# A nanobody against a fibroleukin-like protein from Scomber

The starting design is a 121-residue nanobody that meets its target, a fibroleukin-like protein from Scomber or possibly one domain of it, with all three CDR loops. Every structure and change in binding here is computed rather than measured.

Target sequence: MEQHGGGWTVLQNRQDGSVSFNRTWAQYRAGFGELDGEFWLGNDMINLLTRDREMMLFVELVDFEGGMGYAQYDHFRVSSERLRYKLSVRGYSGTAGDSFTYSRSYDHNNRWFTTPDRDHDRYPSGNCGAYYSSGWWFDACMAANLNGRYYTGRYKGIRDGIFWGTWHNISTEYYPTNDRQSFKSVRMMIRPKGFTP

Starting nanobody: DVQLQESGGGSVQAGGSLTLSCTASGLRVRYTIMGWYRQAPGKERELIATITSLGYANYKDSVQGRFIITRDNTGDNTKSTVTLQMNRLKPEDTAVYYCNTFDALYQIKTWGQGTRVTVSS

In silico complex, binder last:
């Protein structure tokens, strides 16, 4: 990826809803989607890339109302499948707010990956991946989910869209209604720490 | 840079089997997802199978259970050979089959030259 000073590796892209992210553990492990469009790179490849070299994470967010922003983390690593693809993320900066480490109740750092068919979340009586139709580093359940269902504009019900809690005001807007918003586009990208163009 | 070499292909009658092979070499081969696409006459090129460097495969529904993709990594992960075993072939499997690598680090696709497969009824 040559944008933003170059050297970026894209892990995930959302733009039009053409690819379902309601996928199994095996599919999240291997990767899915179209590399020229919407895709998930694959948890094994993400582990390999972040294990072999210290990486930073850049998350790009664009909503349907013209809002643009980003979240950047100076450290991003995903563990192996044996360690349940545990997320390690720290060193937040950006305009979107830190929804990975939002609160004690919604903390994605150090969480295992969960999919609809493989429950590793911290919710004792259910599967967050099944409930939110996605694979993600669920707590019980989340303040962020960039792998949520793609909605074009507003949606109703639970927050199963592409969600970033500090953007979508998780703390102050609390209604399972017909007034939720999602994102028009999302990109998760990594680059080696200390990269110089 | 990743270099590709394809082999296999040819003609068989319906119900027969063929094996396609693709060897990728280069320093970044460990960061590649490899796979096979096919393009039938008058149709768009379609992805039929992928395999990660750790051997995890995915298949298009139309070939699931009939096609088997495997990957053998040699050297210090600088060379990979991917094999597509195609069983119980049908006339609708007739196409040009392309080996593909995706270098996940630089996100560059490399395509093979294409291998013709013809299945007679």
């Amino acid at each position: 990826m040559e944008q933003h000073g170059g050297g970026w590796t894209v892990l995930q892209n959302r733009q039009d809803g053409s690819v379902s992210f309601n996928r199994t553990w095996a599919q999240y492990r291997a990767g899915f989607g179209e590399l020229d469009g919407e895709f998930w790179l694959g948890n094994d490849m993400i582990n390999l890339l972040t294990r072999d070299r210290e990486m930073m994470l850049f998350v790009e967010l664009v909503d349907f109302e013209g809002g643009m922003g980003y979240a950047q983390y100076d450290h991003f690593r995903v563990s192996s499948e044996r360690l349940r693809y545990k997320l390690s993320v720290r060193g937040y900066s950006g305009t979107a707010g830190d929804s990975f480490t939002y609160s004690r109740s919604y903390d994605h750092n150090n969480r295992w990956f969960t999919t609809p068919d493989r429950d590793h979340d911290r919710y004792p009586s259910g599967n967050c991946g099944a409930y939110y139709s996605s694979g993600w580093w669920f707590d019980a359940c989340m303040a962020a989910n960039l792998n949520g269902r793609y909605y074009t504009g507003r949606y109703k019900g639970i927050r199963d869209g592409i969600f970033w809690g500090t953007w979508h005001n998780i703390s102050t807007e609390y209604y399972p209604t017909n007034d939720r918003q999602s994102f028009k586009s999302v990109r998760m990208m990594i680059r080696p720490k200390g990269f110089t163009p | 840079d990743v270099q590709l070499q394809e082999s296999g292909g040819g003609s068989v009658q319906a119900g027969g089997s063929l094996t396609l092979s693709c060897t990728a070499s280069g320093l970044r081969v460990r960061y590649t997802i490899m796979g096979w696409y096919r393009q039938a006459p008058g149709k768009e090129r379609e992805l039929i199978a992928t395999i990660t460097s750790l051997g995890y495969a995915n298949y298009k529904d139309s070939v699931q259970g009939r096609f088997i993709i495997t990957r053998d990594n040699t050297g210090d992960n600088t060379k990979s050979t991917v094999t597509l075993q195609m069983n119980r072939l049908k006339p609708e499997d007739t196409a040009v089959y392309y080996c593909n690598t995706f270098d996940a680090l630089y996100q560059i696709k490399t395509w093979g030259q294409g291998t013709r497969v013809t299945v007679s009824s």

Numbering runs sequentially along each chain, with no antibody scheme. CDR1 lies against the target's helical M45, L48 and L49, and CDR2 covers its R29, A30, G31 and D44. CDR3 reaches the target's strand at T9 and V10 and its loop at L35 and D36. All mutations are in the nanobody, and each variant is compared with the baseline, the best design so far.

## The CDR loops and the target's helices

What do I33T and Y56H mean for binding? Predicted binding is unaltered, so the baseline stays. Threonine keeps only one of I33's glancing contacts, with target M45. Histidine, another polar ring, preserves Y56's contact with target R29 and hydrogen bond to E81, and adds a bond to D44.

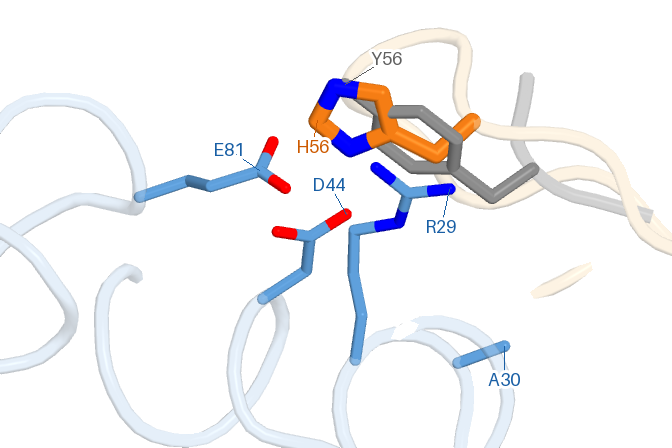
Y56H near target R29, A30, D44 and E81, with the old side chain gray, the new one orange and target residues blue. Dashes in these pictures mark polar contacts in a single prediction; some don't hold up in repeat predictions, and the text doesn't count them.

Would skipping Y31V, T32M and L105H mean missing a better binder? No, predicted binding falls sharply, and no reliable pose emerges. Y31 covered target M45, L48, L49 and D52, T32 grazed M45, and L105 rested against L49. Poorer cover of this greasy patch is a plausible cause, though no single mutation can be blamed.

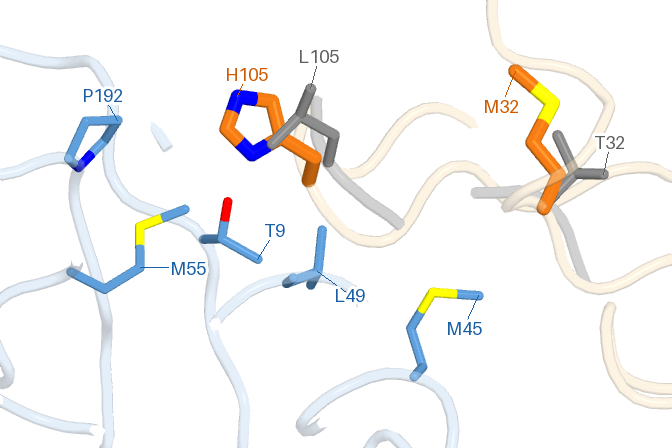
L105H and T32M laid onto the baseline pose, with target T9, M45, L49, M55 and P192.

What is the outcome of T52N with L54F? Predicted binding improves, making this the baseline. Asparagine turns a simple contact with target A30 into a backbone hydrogen bond. Leucine reached only target D44, whereas phenylalanine also covers M45 and L48, probably burying more hydrophobic surface. The pose shifts too: framework L47 meets target E34, Y56 gains a hydrogen bond to target D44, and Y31 leaves target D52.

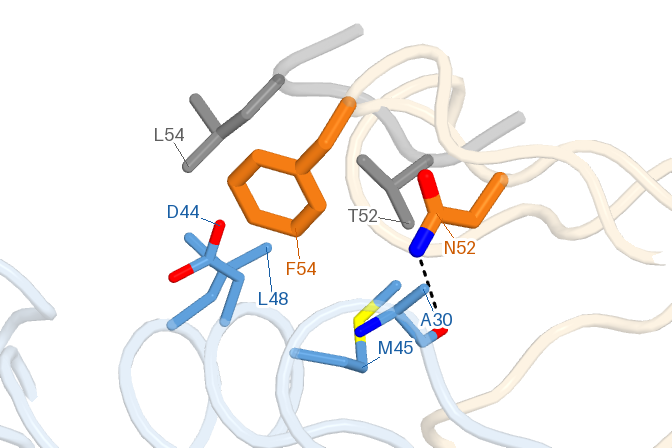
L54F and T52N with target A30, D44, M45 and L48.

How do I33M and N58A affect binding? It is predicted to be far weaker, with no dependable placement. I33 now sits against target L35, and N58 hydrogen-bonds to the backbone of target G31. Alanine cannot make that side-chain bond, though methionine may also fit poorly.

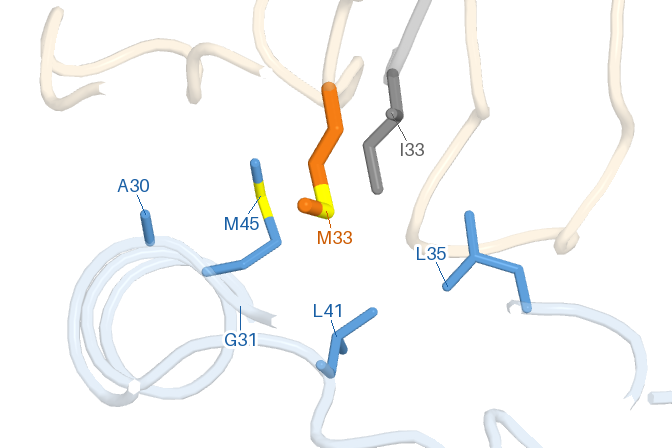
I33M with target A30, G31, L35, L41 and M45.

## CDR1 and CDR3 at the edges of the site

Is R30S with K109H worth keeping? Yes, it is predicted to bind better and becomes the baseline. R30 touched target L48 but placed a positive charge near target R51. Serine only brushes target M45 and L48, and probably relieves that repulsion. Histidine replaces K109's salt bridge to target D36 with a hydrogen bond and close contact. Either mutation could be responsible.

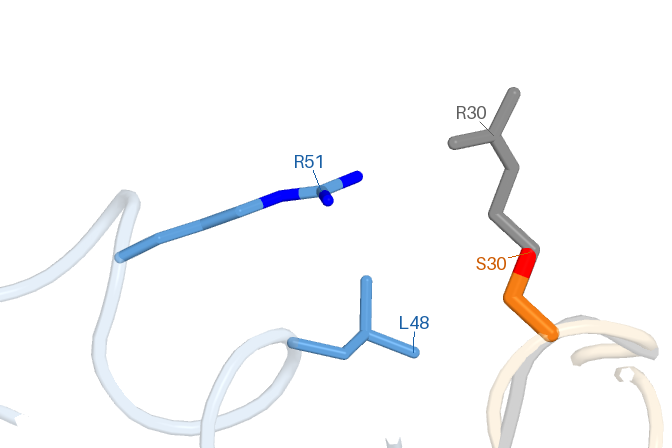
R30S with target L48 and R51.

What comes of S30E, M34L and Y106T? Another predicted improvement, and all three carry forward. Glutamate's longer chain restores firm contact with target L48 without a positive charge. Positions 34 and 106 make no lasting target contact before or after, so the contacts cannot explain any part they play.

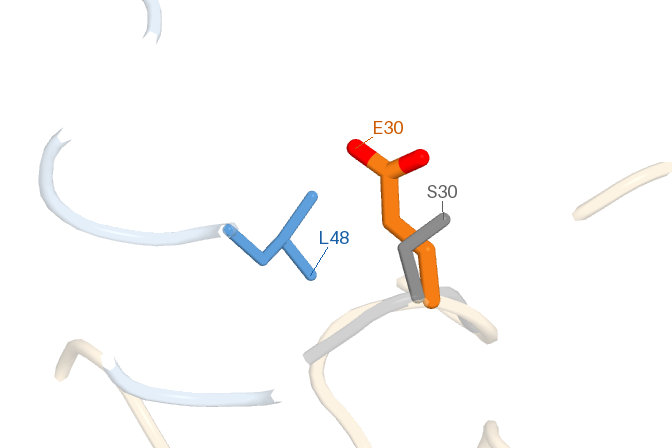
S30E with target L48.

What are the consequences of F102H and L105W? Modelled binding is greatly reduced. Histidine still meets target L35, but is more polar than phenylalanine. Tryptophan keeps the backbone bond to target T9 and extends from L49 to R53, M55 and P192. Yet Q107 and H109 lose their hydrogen bonds to target V10 and D36, so the extra contacts may come at the price of a disturbed CDR3.

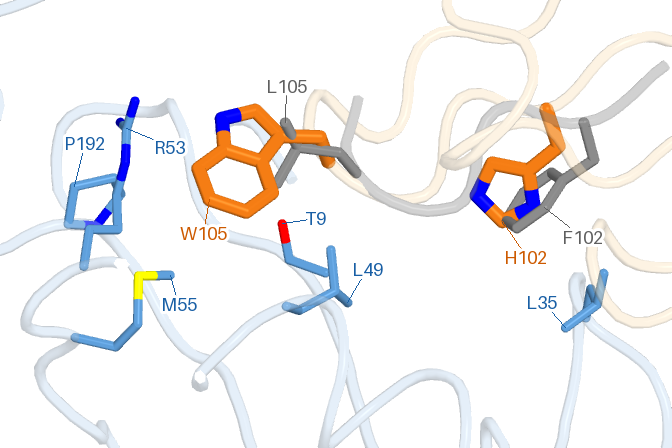
L105W and F102H with target T9, L35, L49, R53, M55 and P192.

## Around target A30, D44 and L35

Would passing over S53D and Y56L sacrifice a better binder? No, the variant is predicted to bind far worse. Aspartate loses serine's light touch on target M45. Leucine still lies against target R29, A30 and D44 but cannot make tyrosine's hydrogen bonds to R29 and D44, a likely cost. I33 also leaves target L35.

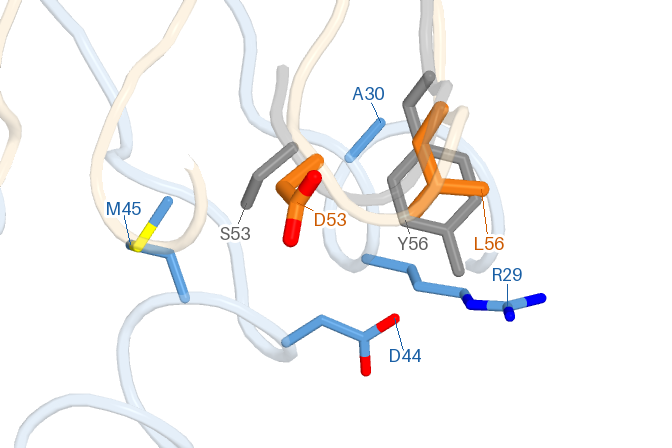
Y56L and S53D with target R29, A30, D44 and M45.

What happens with F54A and H109R? Predicted binding drops steeply. Arginine forms a salt bridge with target D36, but alanine gives up the ring's contacts with target D44, M45 and L48. N52 and Y56 also lose hydrogen bonds to target A30 and D44, suggesting that F54 helps seat all of CDR2.

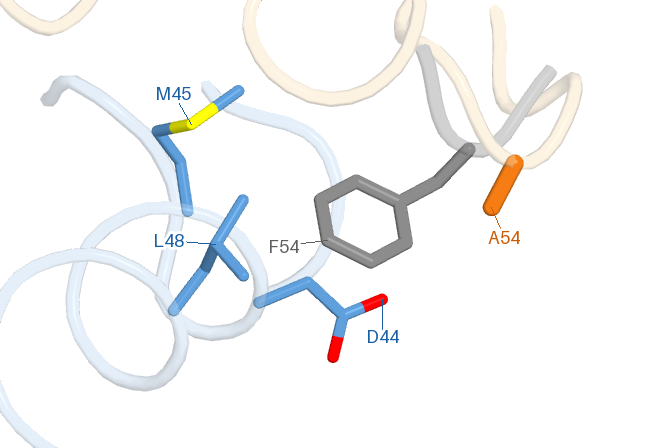
F54A with target D44, M45 and L48.

How does binding respond to Y31F and F102W? The prediction is essentially unchanged, and the baseline stands. F31 covers target L48 and L49 as tyrosine did, so the hydroxyl appears dispensable. W102 keeps target L35 and adds L41, with no evident net benefit.

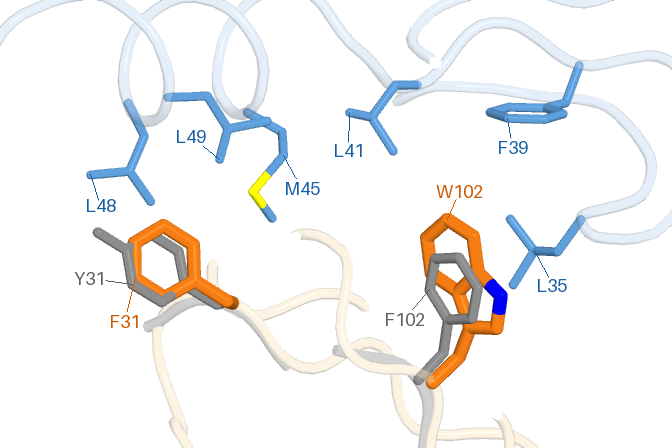
Y31F and F102W with target L35, F39, L41, M45, L48 and L49.

Would leaving out N52T, A57T and H109S forfeit a gain? No, predicted binding is about the same. T52 merely grazes target A30, S109 loses the hydrogen bond to target D36, and position 57 stays clear of the target. Neither lost bond seems essential, which hints that F54 and the change at 30 mattered more in the earlier gains.

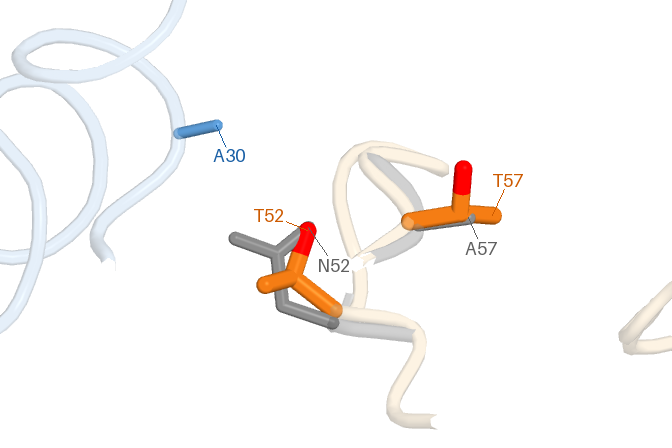
N52T and A57T with target A30.

## The hydrophobic patch and the target backbone

What is the result of F54W with L105F? No meaningful shift is predicted, so neither is kept. W54 covers the same target D44, M45 and L48, although Y56 sits less snugly against D44. F105 keeps target T9 and L49 and adds R53 and P192. Larger rings fit without an apparent advantage.

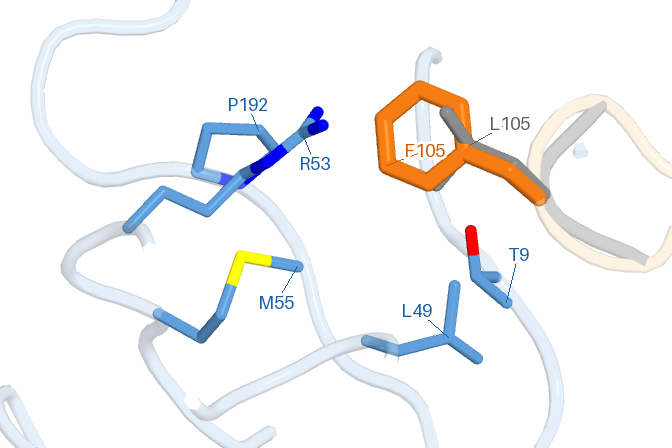
L105F with target T9, L49, R53, M55 and P192.

What do N52I, N58L and L105Q do to binding? It is predicted to be much poorer, and the pose is uncertain. The hydrophobic replacements cannot make the asparagines' bonds to the backbone of target A30 and G31, while glutamine puts a polar group where leucine met target L49. Since the bond from position 52 seemed expendable, suspicion falls more on 58 and 105.

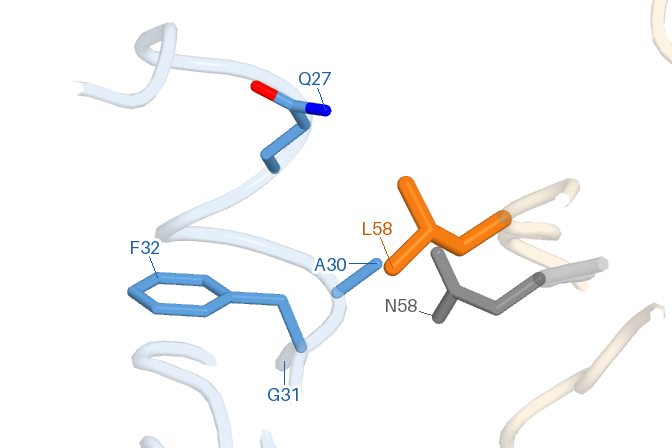
N58L with target Q27, A30, G31 and F32.

Would dropping Y56L, N58G and F102T mean losing a better binder? No, modelled binding declines severely. L56 retains target R29 and A30 but no hydrogen bonds, G58 loses target G31, and the smaller T102 still touches target L35 as I33 leaves it. Every variant replacing N58 fares badly, though always alongside other mutations.

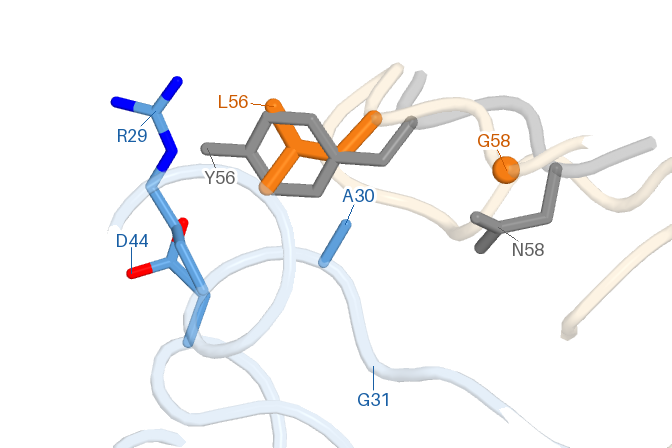
Y56L and N58G with target R29, A30, G31 and D44.

What follows from N52T, S53N and F54E? A predicted reduction in binding. T52 loses the bond to target A30, and N53 no longer brushes target M45. Glutamate trades the ring's hydrophobic contacts for a negative charge beside target D44. With N52T tolerated earlier, F54E is the likeliest cause.

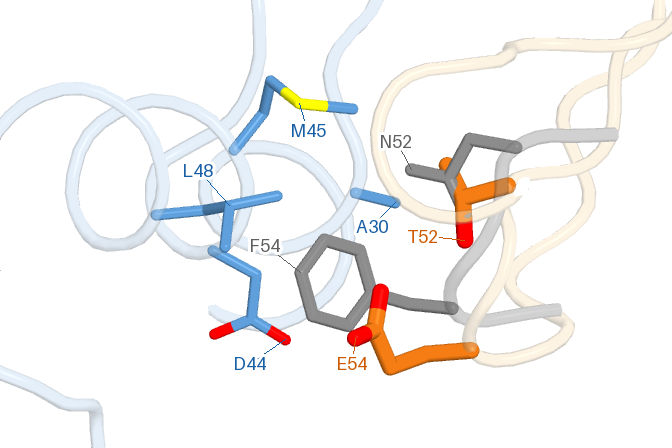
F54E and N52T with target A30, D44, M45 and L48.

## What this target wants

The best design carries R30E, M34L, T52N, L54F, Y106T and K109H. It is predicted to bind far better than the start, with a confidently modelled interface.

Final nanobody: DVQLQESGGGSVQAGGSLTLSCTASGLRVEYTILGWYRQAPGKERELIATINSFGYANYKDSVQGRFIITRDNTGDNTKSTVTLQMNRLKPEDTAVYYCNTFDALTQIHTWGQGTRVTVSS

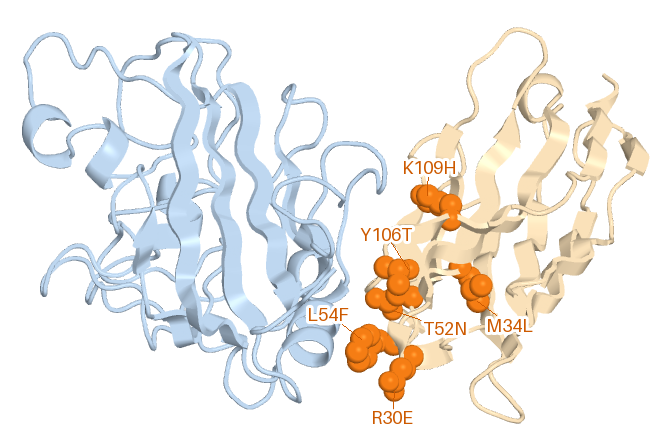
The final complex, target pale blue and nanobody pale orange, with side chains that differ from the start as orange spheres.

Because mutations came in groups, each preference is an inference. The predictions favor hydrophobic cover for target M45, L48 and L49: aromatic rings at nanobody positions 31 and 54, and leucine or phenylalanine at 105. Target L35 suits I33 and a large hydrophobic ring at 102.

Around that core, they favor hydrogen bonds from a polar ring at 56 to target D44, from N58 to the backbone of target G31, and from L105's backbone and Q107 to the target's strand. Glutamate suits position 30, while 52 and 109 tolerate small polar alternatives.

The predictions argue against positive charge near target R51, an acidic or tiny residue at 54, leucine at 56, replacing N58, and polar side chains at 102 or 105. Added bulk brings no predicted gain merely because it touches more of the target.